A binder for this site on the antibiotic biosynthesis monooxygenase of a Verrucomicrobiae bacterium has to satisfy a chemically mixed surface. Aromatic and aliphatic side chains, which favor burial, lie among charged ones, which are costly to strip of water without a polar partner.

Target sequence: MLAIIVHIKAKPDCIEPLLEALADNAKHSNQEPGCHKWEYSRRLDDPTEFAIYEIYDDADAFQAHLDSDHFKRWFAVAPTLWESKESGRYEVL

Starting binder, a helical miniprotein of 85 residues: NLMRLLMRIIMLILVDILMELKEELAQMEDSPEARRYRRIIRILIYIIDYLMDELMDDYFDEEEGGGEIKARRRARRRARLAQAQ

Structure prediction before any mutation:
């Protein structure tokens, strides 16, 4: 299985709209047949930092996520809400 | 910059419209109206995909050699449009 780990540093004034965008993406992503998990968390010692943990069946399932309407909505808005974003792809062991 | 922000706002609006039209289409039987909805949906997908490519292409505009990178991305987009037809 394929894991995606995302770290986001939110703009301080954009935390509320970022949470709305995270909730929307999580809702629809967890309905994807190839998505096993799509979860987001706030860093305990920095309330402007967030993490996303995503698990997909394989690379094709991840591509289906990137082609989805809810990802396109996310990509339209979320980058305007963060100062920085880092992500990586991982094999689930 | 302001242009990228405007493109993202437009893209967000178009995706919202697309999702509404898909929901309406899912409740329709095959008909001339359903075929019209599918045509509109296809056009929206083309426009949204163009905006996505432009926003990612803007990332490479700040690099040395950006002209060649833009050319490769345009070729990729043309290939996707050809597959959609």
């Amino acid at each position: 299985m394929l894991a995606i780990i995302v770290h986001i540093k939110a703009k301080p004034d954009c935390i509320e709209p970022l949470l709305e965008a995270l909730a929307d993406n999580a809702k629809h992503s967890n309905q994807e047949p190839g998505c096993h998990k799509w979860e987001y968390s706030r860093r305990l010692d920095d309330p402007t930092e967030f993490a996303i943990y995503e698990i997909y069946d394989d690379a094709d399932a991840f591509q289906a996520h990137l082609d989805s309407d809810h990802f396109k909505r996310w990509f339209a808005v979320a980058p305007t809400l963060w100062e920085s974003k880092e992500s990586g792809r991982y094999e689930v062991l | 910059n302001l242009m990228r922000l405007l493109m993202r706002i437009i893209m967000l609006i178009l995706v919202d419209i697309l999702m509404e039209l898909k929901e309406e289409l899912a409740q329709m039987e095959d008909s001339p109206e359903a075929r019209r909805y599918r045509r509109i949906i296809r056009i929206l997908i083309y426009i949204i995909d163009y905006l996505m490519d432009e926003l990612m292409d803007d990332y490479f505009d700040e690099e040395e050699g950006g002209g060649e990178i833009k050319a490769r991305r345009r070729a990729r987009r043309r290939a996707r449009l050809a597959q959609a037809q």

Every structure and every effect on binding here is a computational prediction, not a measurement. All mutations are in the binder. Each design is made from the best design so far and compared with it, and its mutations are dropped unless stated otherwise.

## Design 1: Along helix 1

Predicted binding with Arg8→His, Met11→Leu and Val15→Ala worsens sharply. The original residues together cover target Lys72, Arg73, Phe75, Ala76 and Pro79, and binder Arg8 hydrogen-bonds to the backbone of target Phe75. The variant cannot be placed reliably on the target, so its contacts offer no explanation.

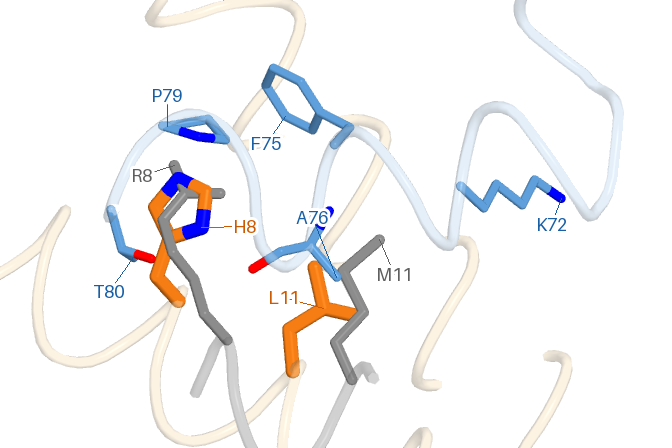
Arg8→His and Met11→Leu, with old side chains gray, new ones orange, and target Lys72, Phe75, Ala76, Pro79 and Thr80 blue. Dashes in these pictures mark polar contacts in a single prediction; the text counts only contacts that most of the models share.

## Design 2: Positions 15 and 16

Relative to the start, Val15→Lys with Asp16→Glu lowers predicted affinity. In helix 1, valine rests against target Lys72 and Arg73, and aspartate forms a salt bridge with that arginine. The new lysine only grazes target Ala76, and glutamate finds no lasting partner. A positive charge may be unwelcome beside this basic pair, though neither mutation is tested alone.

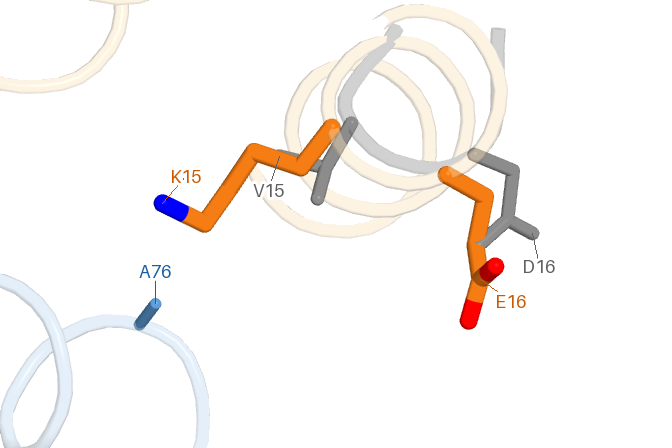
Val15→Lys and Asp16→Glu near target Ala76, with the old binder superimposed on the new pose.

## Design 3: Leucine at 52

The Met52→Leu variant is predicted to associate less readily than the start. From helix 2, methionine reaches target Phe71, Lys72 and Phe75; leucine misses the first of these. Its shorter, branched shape may suit this spot less well, despite being hydrophobic too.

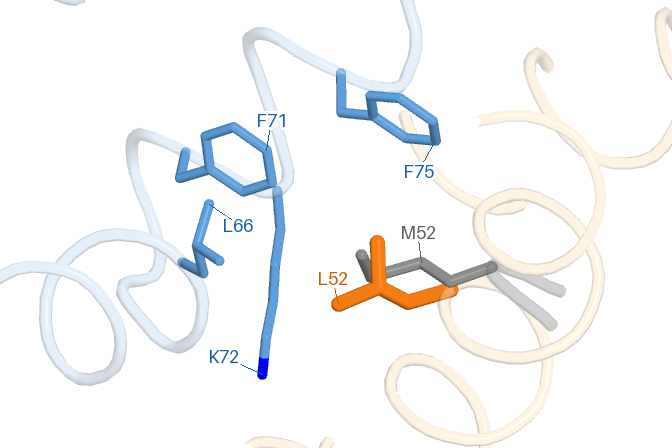
Met52→Leu beside target Leu66, Phe71, Lys72 and Phe75.

## Design 4: Valine at 5

Leu5→Val leaves a weaker binder in the prediction. Leucine, early in helix 1, just brushes target Thr80, and valine makes no consistent contact. So small a loss explains little, although valine's lower helix propensity could contribute.

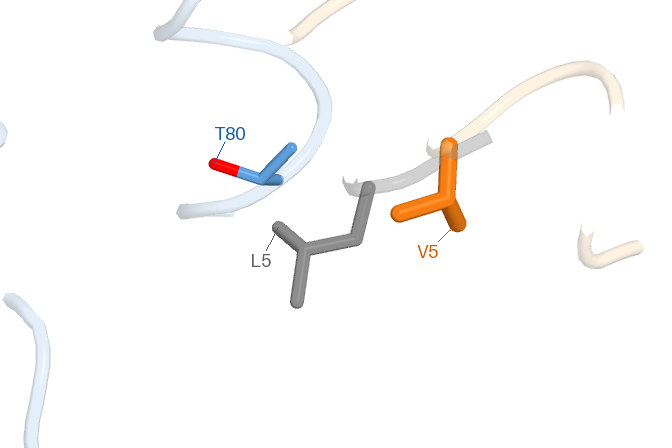
Leu5→Val near target Thr80.

## Design 5: Glycine at 19

Next comes Met19→Gly, and modelled binding rises greatly. The mutation is carried forward. Methionine in helix 1 lies against target Asp69 and Arg73, and glycine gives up that packing. The gains are elsewhere: binder Phe60 meets target Phe62, while binder Glu64 and Glu68 form salt bridges with target Lys85 and Arg89, respectively. Removing the side chain may let this particular sequence settle differently, but the local contacts do not explain the improvement.

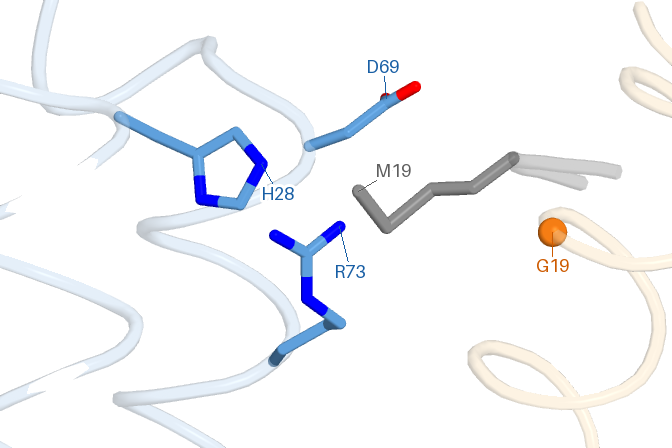
Met19→Gly with target His28, Asp69 and Arg73.

## Design 6: Three tryptophans

With Leu12→Trp, Tyr59→Trp and Glu68→Trp, computed affinity falls steeply. Binder Tyr59 nestles among target Phe71, Trp74, Phe75, Pro79, Trp82 and Lys85. Tryptophan there loses target Phe71 and Trp74, along with tyrosine's hydrogen bonds. Binder Trp12 only skims target Ala76 and Val77, and binder Trp68 touches target Arg89 without the former salt bridge. Larger rings do not guarantee better packing.

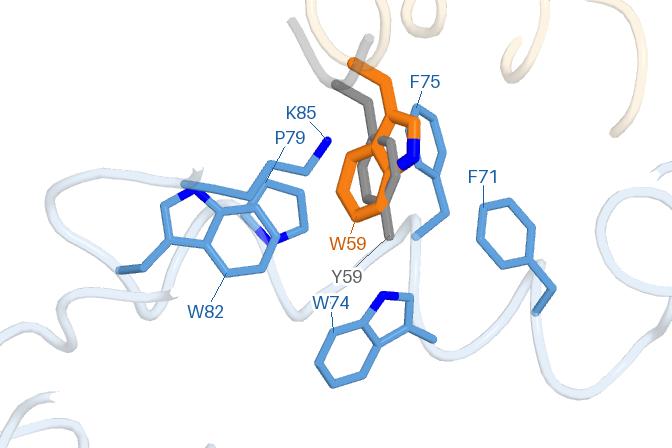
Tyr59→Trp among target Phe71, Trp74, Phe75, Pro79, Trp82 and Lys85.

## Design 7: Tryptophan at 52

Predicted binding with Met52→Trp worsens. The indole keeps methionine's contacts with target Phe71 and Phe75 and adds target Leu66, but leaves target Lys72. Taken with the leucine result, this suggests that the position prefers a flexible, slender side chain.

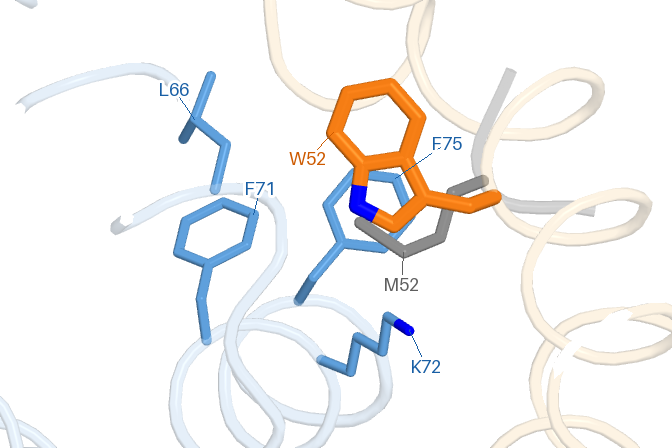
Met52→Trp beside target Leu66, Phe71, Lys72 and Phe75.

## Design 8: The loop and helix 3

Against the best design so far, Phe60→Lys, Gly65→Ala and Arg80→Asn greatly lower expected affinity. In the binder's loop, Phe60 packs against target Phe62 and Leu66, whereas binder Gly65 and Arg80 hardly reach the target. A charge facing that nonpolar patch is a plausible cost, but the variant has no dependable pose to confirm it.

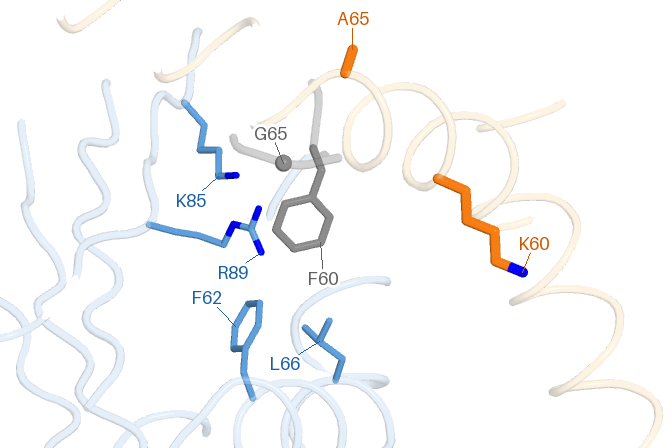
Phe60→Lys and Gly65→Ala, superimposed on the earlier design's pose, with target Phe62, Leu66, Lys85 and Arg89.

## Design 9: Positions 8, 55 and 64

The variant carrying Arg8→Val, Leu55→Met and Glu64→Thr is predicted to associate far less readily. Valine cannot supply arginine's hydrogen bond to the backbone of target Phe75, while methionine packs against that residue as leucine does. In the loop, threonine still touches target Ser87 but loses glutamate's hydrogen bonds to it and the salt bridge to target Lys85. Polar losses at either site could matter.

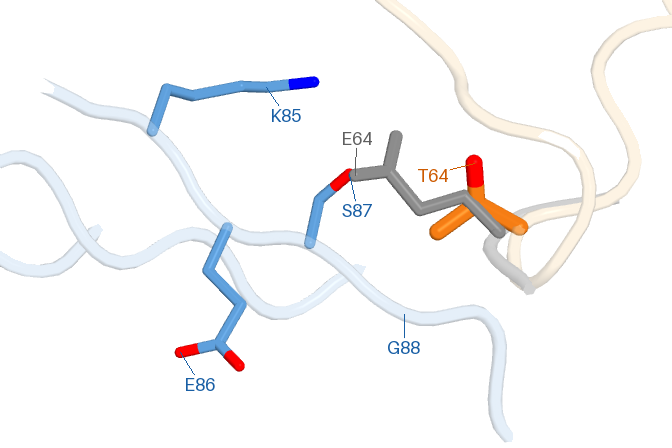
Glu64→Thr beside target Lys85, Glu86, Ser87 and Gly88.

## Design 10: Helices 2 and 3

Tyr46→Asn, Met52→Gln and Arg72→Ala yield a stronger predicted binder, and all three are carried forward. Glutamine, similar to methionine in length, still packs against target Phe71 and Phe75 and adds hydrogen bonds to target Lys72 and the backbone of target Leu66. Binder Ala72 keeps contact with target Gln63 but gives up arginine's salt bridge to target Asp60. Binder position 46 has no stable contact either way. The amide's fit is an appealing explanation, but no design isolates it.

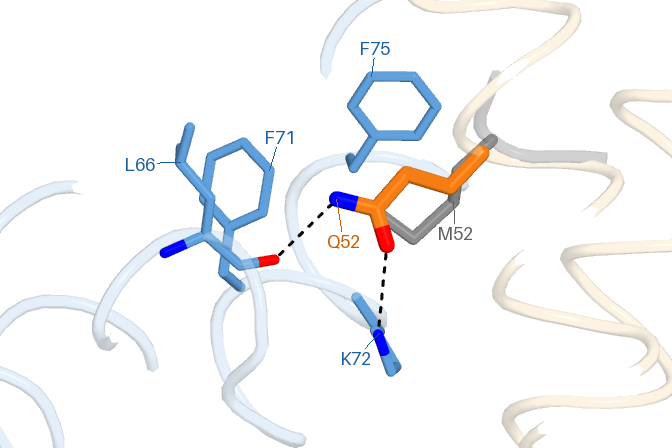
Met52→Gln beside target Leu66, Phe71, Lys72 and Phe75.

## Design 11: Positions 8, 18 and 76

Arg8→Lys, Leu18→Glu and Arg76→Gln are tried together, and modelled binding drops. Lysine keeps arginine's charge but none of its steady contacts. Glutamate brings a negative charge close to target Asp69. In helix 3, binder Arg76 forms salt bridges with target Asp60 and Asp67, whereas glutamine merely grazes target Gln63 and Asp67. Each change offers a possible cost.

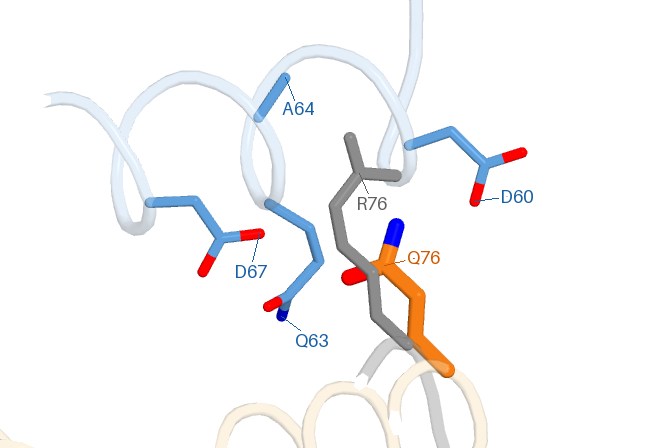
Arg76→Gln with target Asp60, Gln63, Ala64 and Asp67.

## Design 12: Alanine at 69

With Ile69→Ala, predicted affinity falls sharply. This helix 3 isoleucine packs against target Phe62 and Arg89, and its backbone hydrogen-bonds to target Gln63. Alanine holds none of these contacts, and binder Tyr59 also loses packing against target Trp74 and Pro79. Isoleucine's bulk therefore seems to help seat the wider interface.

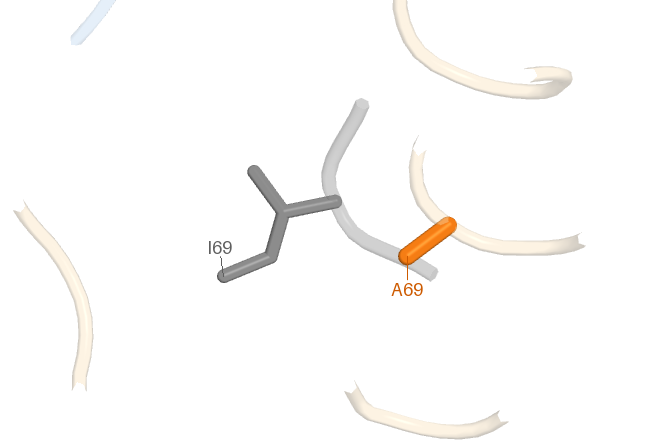
Ile69→Ala, with the old binder superimposed on the new pose and no target residue close enough to draw.

## Design 13: Positions 64, 68 and 73

Computed binding with Glu64→Trp, Glu68→Asp and Arg73→Met worsens. Tryptophan lies along target Ser87, Gly88 and Tyr90 but forfeits glutamate's polar bonds. Aspartate preserves the salt bridge to target Arg89, while methionine trades a salt bridge with target Asp67 for packing against target Leu66. The new nonpolar contacts apparently fail to repay the lost charge pairing.

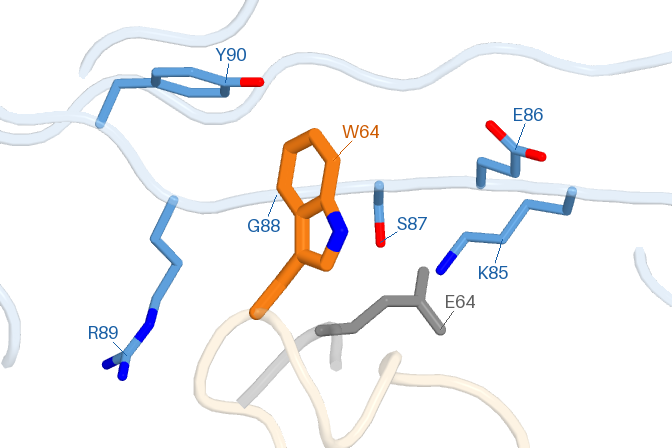
Glu64→Trp along the target segment from Lys85 to Tyr90.

## Design 14: Positions 15, 69 and 80

Compared with the best design so far, Val15→Ile, Ile69→Tyr and Arg80→Phe lower predicted affinity substantially. Isoleucine keeps valine's partners, and phenylalanine loses the salt bridge that binder Arg80 now makes with target Asp67. Tyrosine touches target Phe62 and Leu66 and hydrogen-bonds to target Arg89, but the backbone bond to target Gln63 is gone. As with alanine, a mismatch in size at position 69 may contribute.

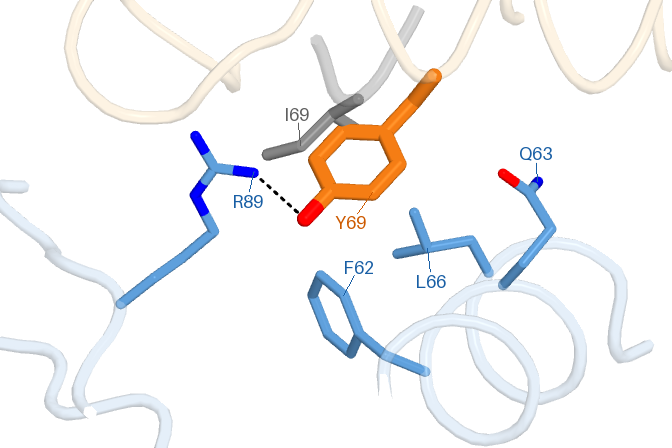
Ile69→Tyr with target Phe62, Gln63, Leu66 and Arg89.

## Design 15: Positions 8, 18 and 72

The variant with Arg8→Ala, Leu18→Phe and Ala72→Val is expected to associate less readily. Alanine loses arginine's hold on target Phe75, Pro79 and Thr80. Phenylalanine gains packing against target Asp69, and valine stays against target Gln63. Every replacement of binder Arg8 accompanies a decline, which suggests that its reach and hydrogen bonding matter, although it is never mutated alone.

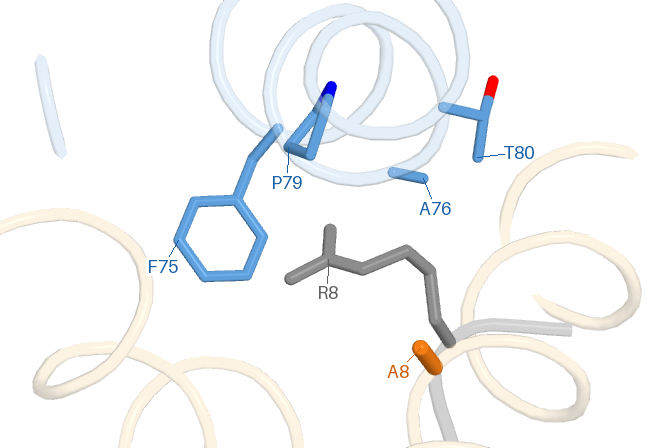
Arg8→Ala near target Phe75, Ala76, Pro79 and Thr80.

## Design 16: Aspartate at 64

Glu64→Asp leaves a weaker predicted binder. The charge is unchanged, but the side chain is one methylene shorter. The salt bridge to target Lys85 and the hydrogen bonds to target Ser87 disappear, replaced only by a bond from the binder's backbone to target Arg89. Together with threonine and tryptophan, aspartate suggests that this position needs both a carboxylate and the length to deliver it.

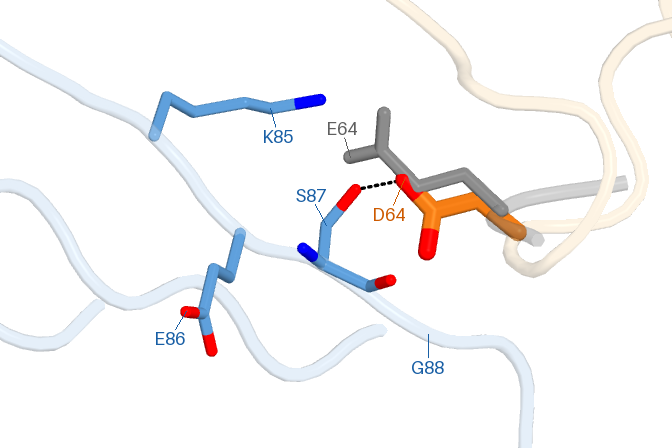
Glu64→Asp beside target Lys85, Glu86, Ser87 and Gly88.

## Design 17: Positions 18, 55 and 60

Next come Leu18→Arg, Leu55→Phe and Phe60→Ile, and modelled binding drops steeply. Arginine gains a salt bridge to target Asp69, and the new phenylalanine keeps leucine's contact with target Phe75. Isoleucine, however, loses the loop's packing against target Phe62 and Leu66, and binder Tyr59 slips from target Trp74 and Pro79. Lost aromatic packing may outweigh the added ion pair.

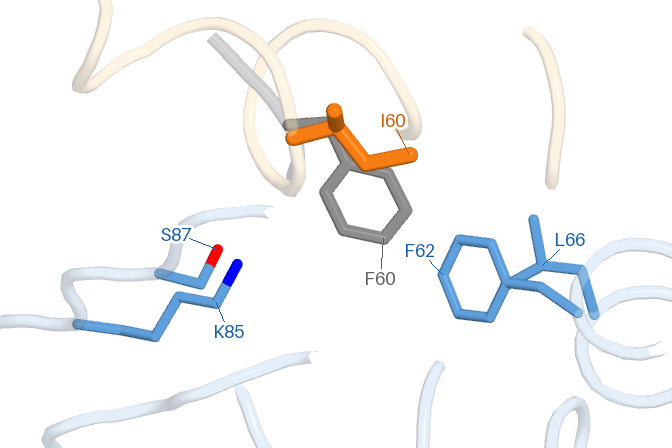
Phe60→Ile with target Phe62, Leu66, Lys85 and Ser87.

## Design 18: Positions 19 and 61

With Gly19→Met and Asp61→Pro, predicted affinity rises, and both mutations are kept. Unlike glycine, the restored methionine packs against target Asp69 and Arg73. Neither aspartate nor proline at loop position 61 has a steady target contact, though proline may stiffen the loop. Binder Gln52 loses its packing against target Phe71 and its hydrogen bond to target Lys72, so neither appears essential. Since removing methionine helps in Design 5, either its value depends on the surrounding sequence or proline more than offsets its cost.

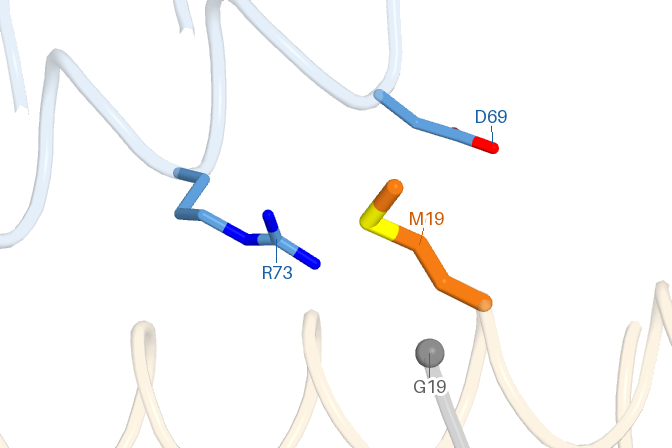
Gly19→Met beside target Asp69 and Arg73.

## What this target wants

Design 18 is the best overall and is predicted to bind far better than the start. Its net mutations are Tyr46→Asn, Met52→Gln, Asp61→Pro and Arg72→Ala.

Final sequence: NLMRLLMRIIMLILVDILMELKEELAQMEDSPEARRYRRIIRILINIIDYLQDELMDDYFPEEEGGGEIKAARRARRRARLAQAQ

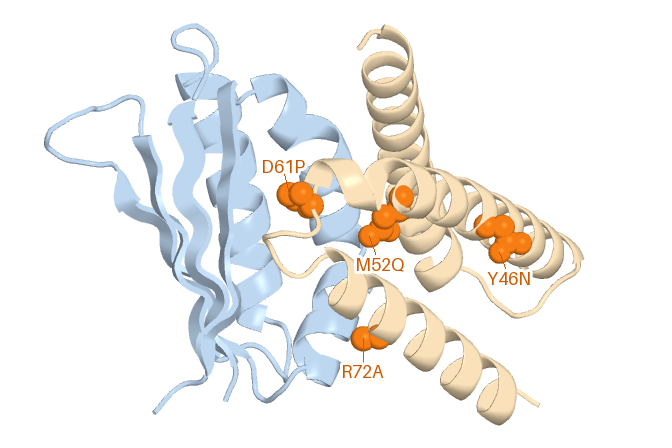
The whole final complex, with the target pale blue, the binder pale orange and side chains that differ from the start shown as orange spheres.

The predictions favor closely fitted nonpolar packing. Binder Met11, Leu12, Val15 and Leu55 cover the target helix around Lys72, Phe75 and Ala76. Binder Tyr59 sits in the target's aromatic cluster, and binder Phe60 and Ile69 cover target Phe62. The case for isoleucine is the most direct, since shortening it alone is very costly. At binder position 52, flexible side chains fare best: methionine beats leucine and tryptophan, and glutamine belongs to an improved combination.

The predictions also favor charged side chains long enough to reach their partners. Binder Glu64, bonded to target Lys85 and Ser87, is the best-supported example. Binder Glu68 pairs with target Arg89, binder Arg73 and Arg76 meet the acidic patch of target Asp60 and Asp67, and binder Arg8 reaches the backbone of target Phe75.

The computed results argue against shortening binder positions 5, 64 or 69. Less directly, because those mutations come in groups, they discourage replacing binder Arg8, Tyr59 or Phe60, placing like charges together, and exchanging salt bridges for hydrophobic bulk.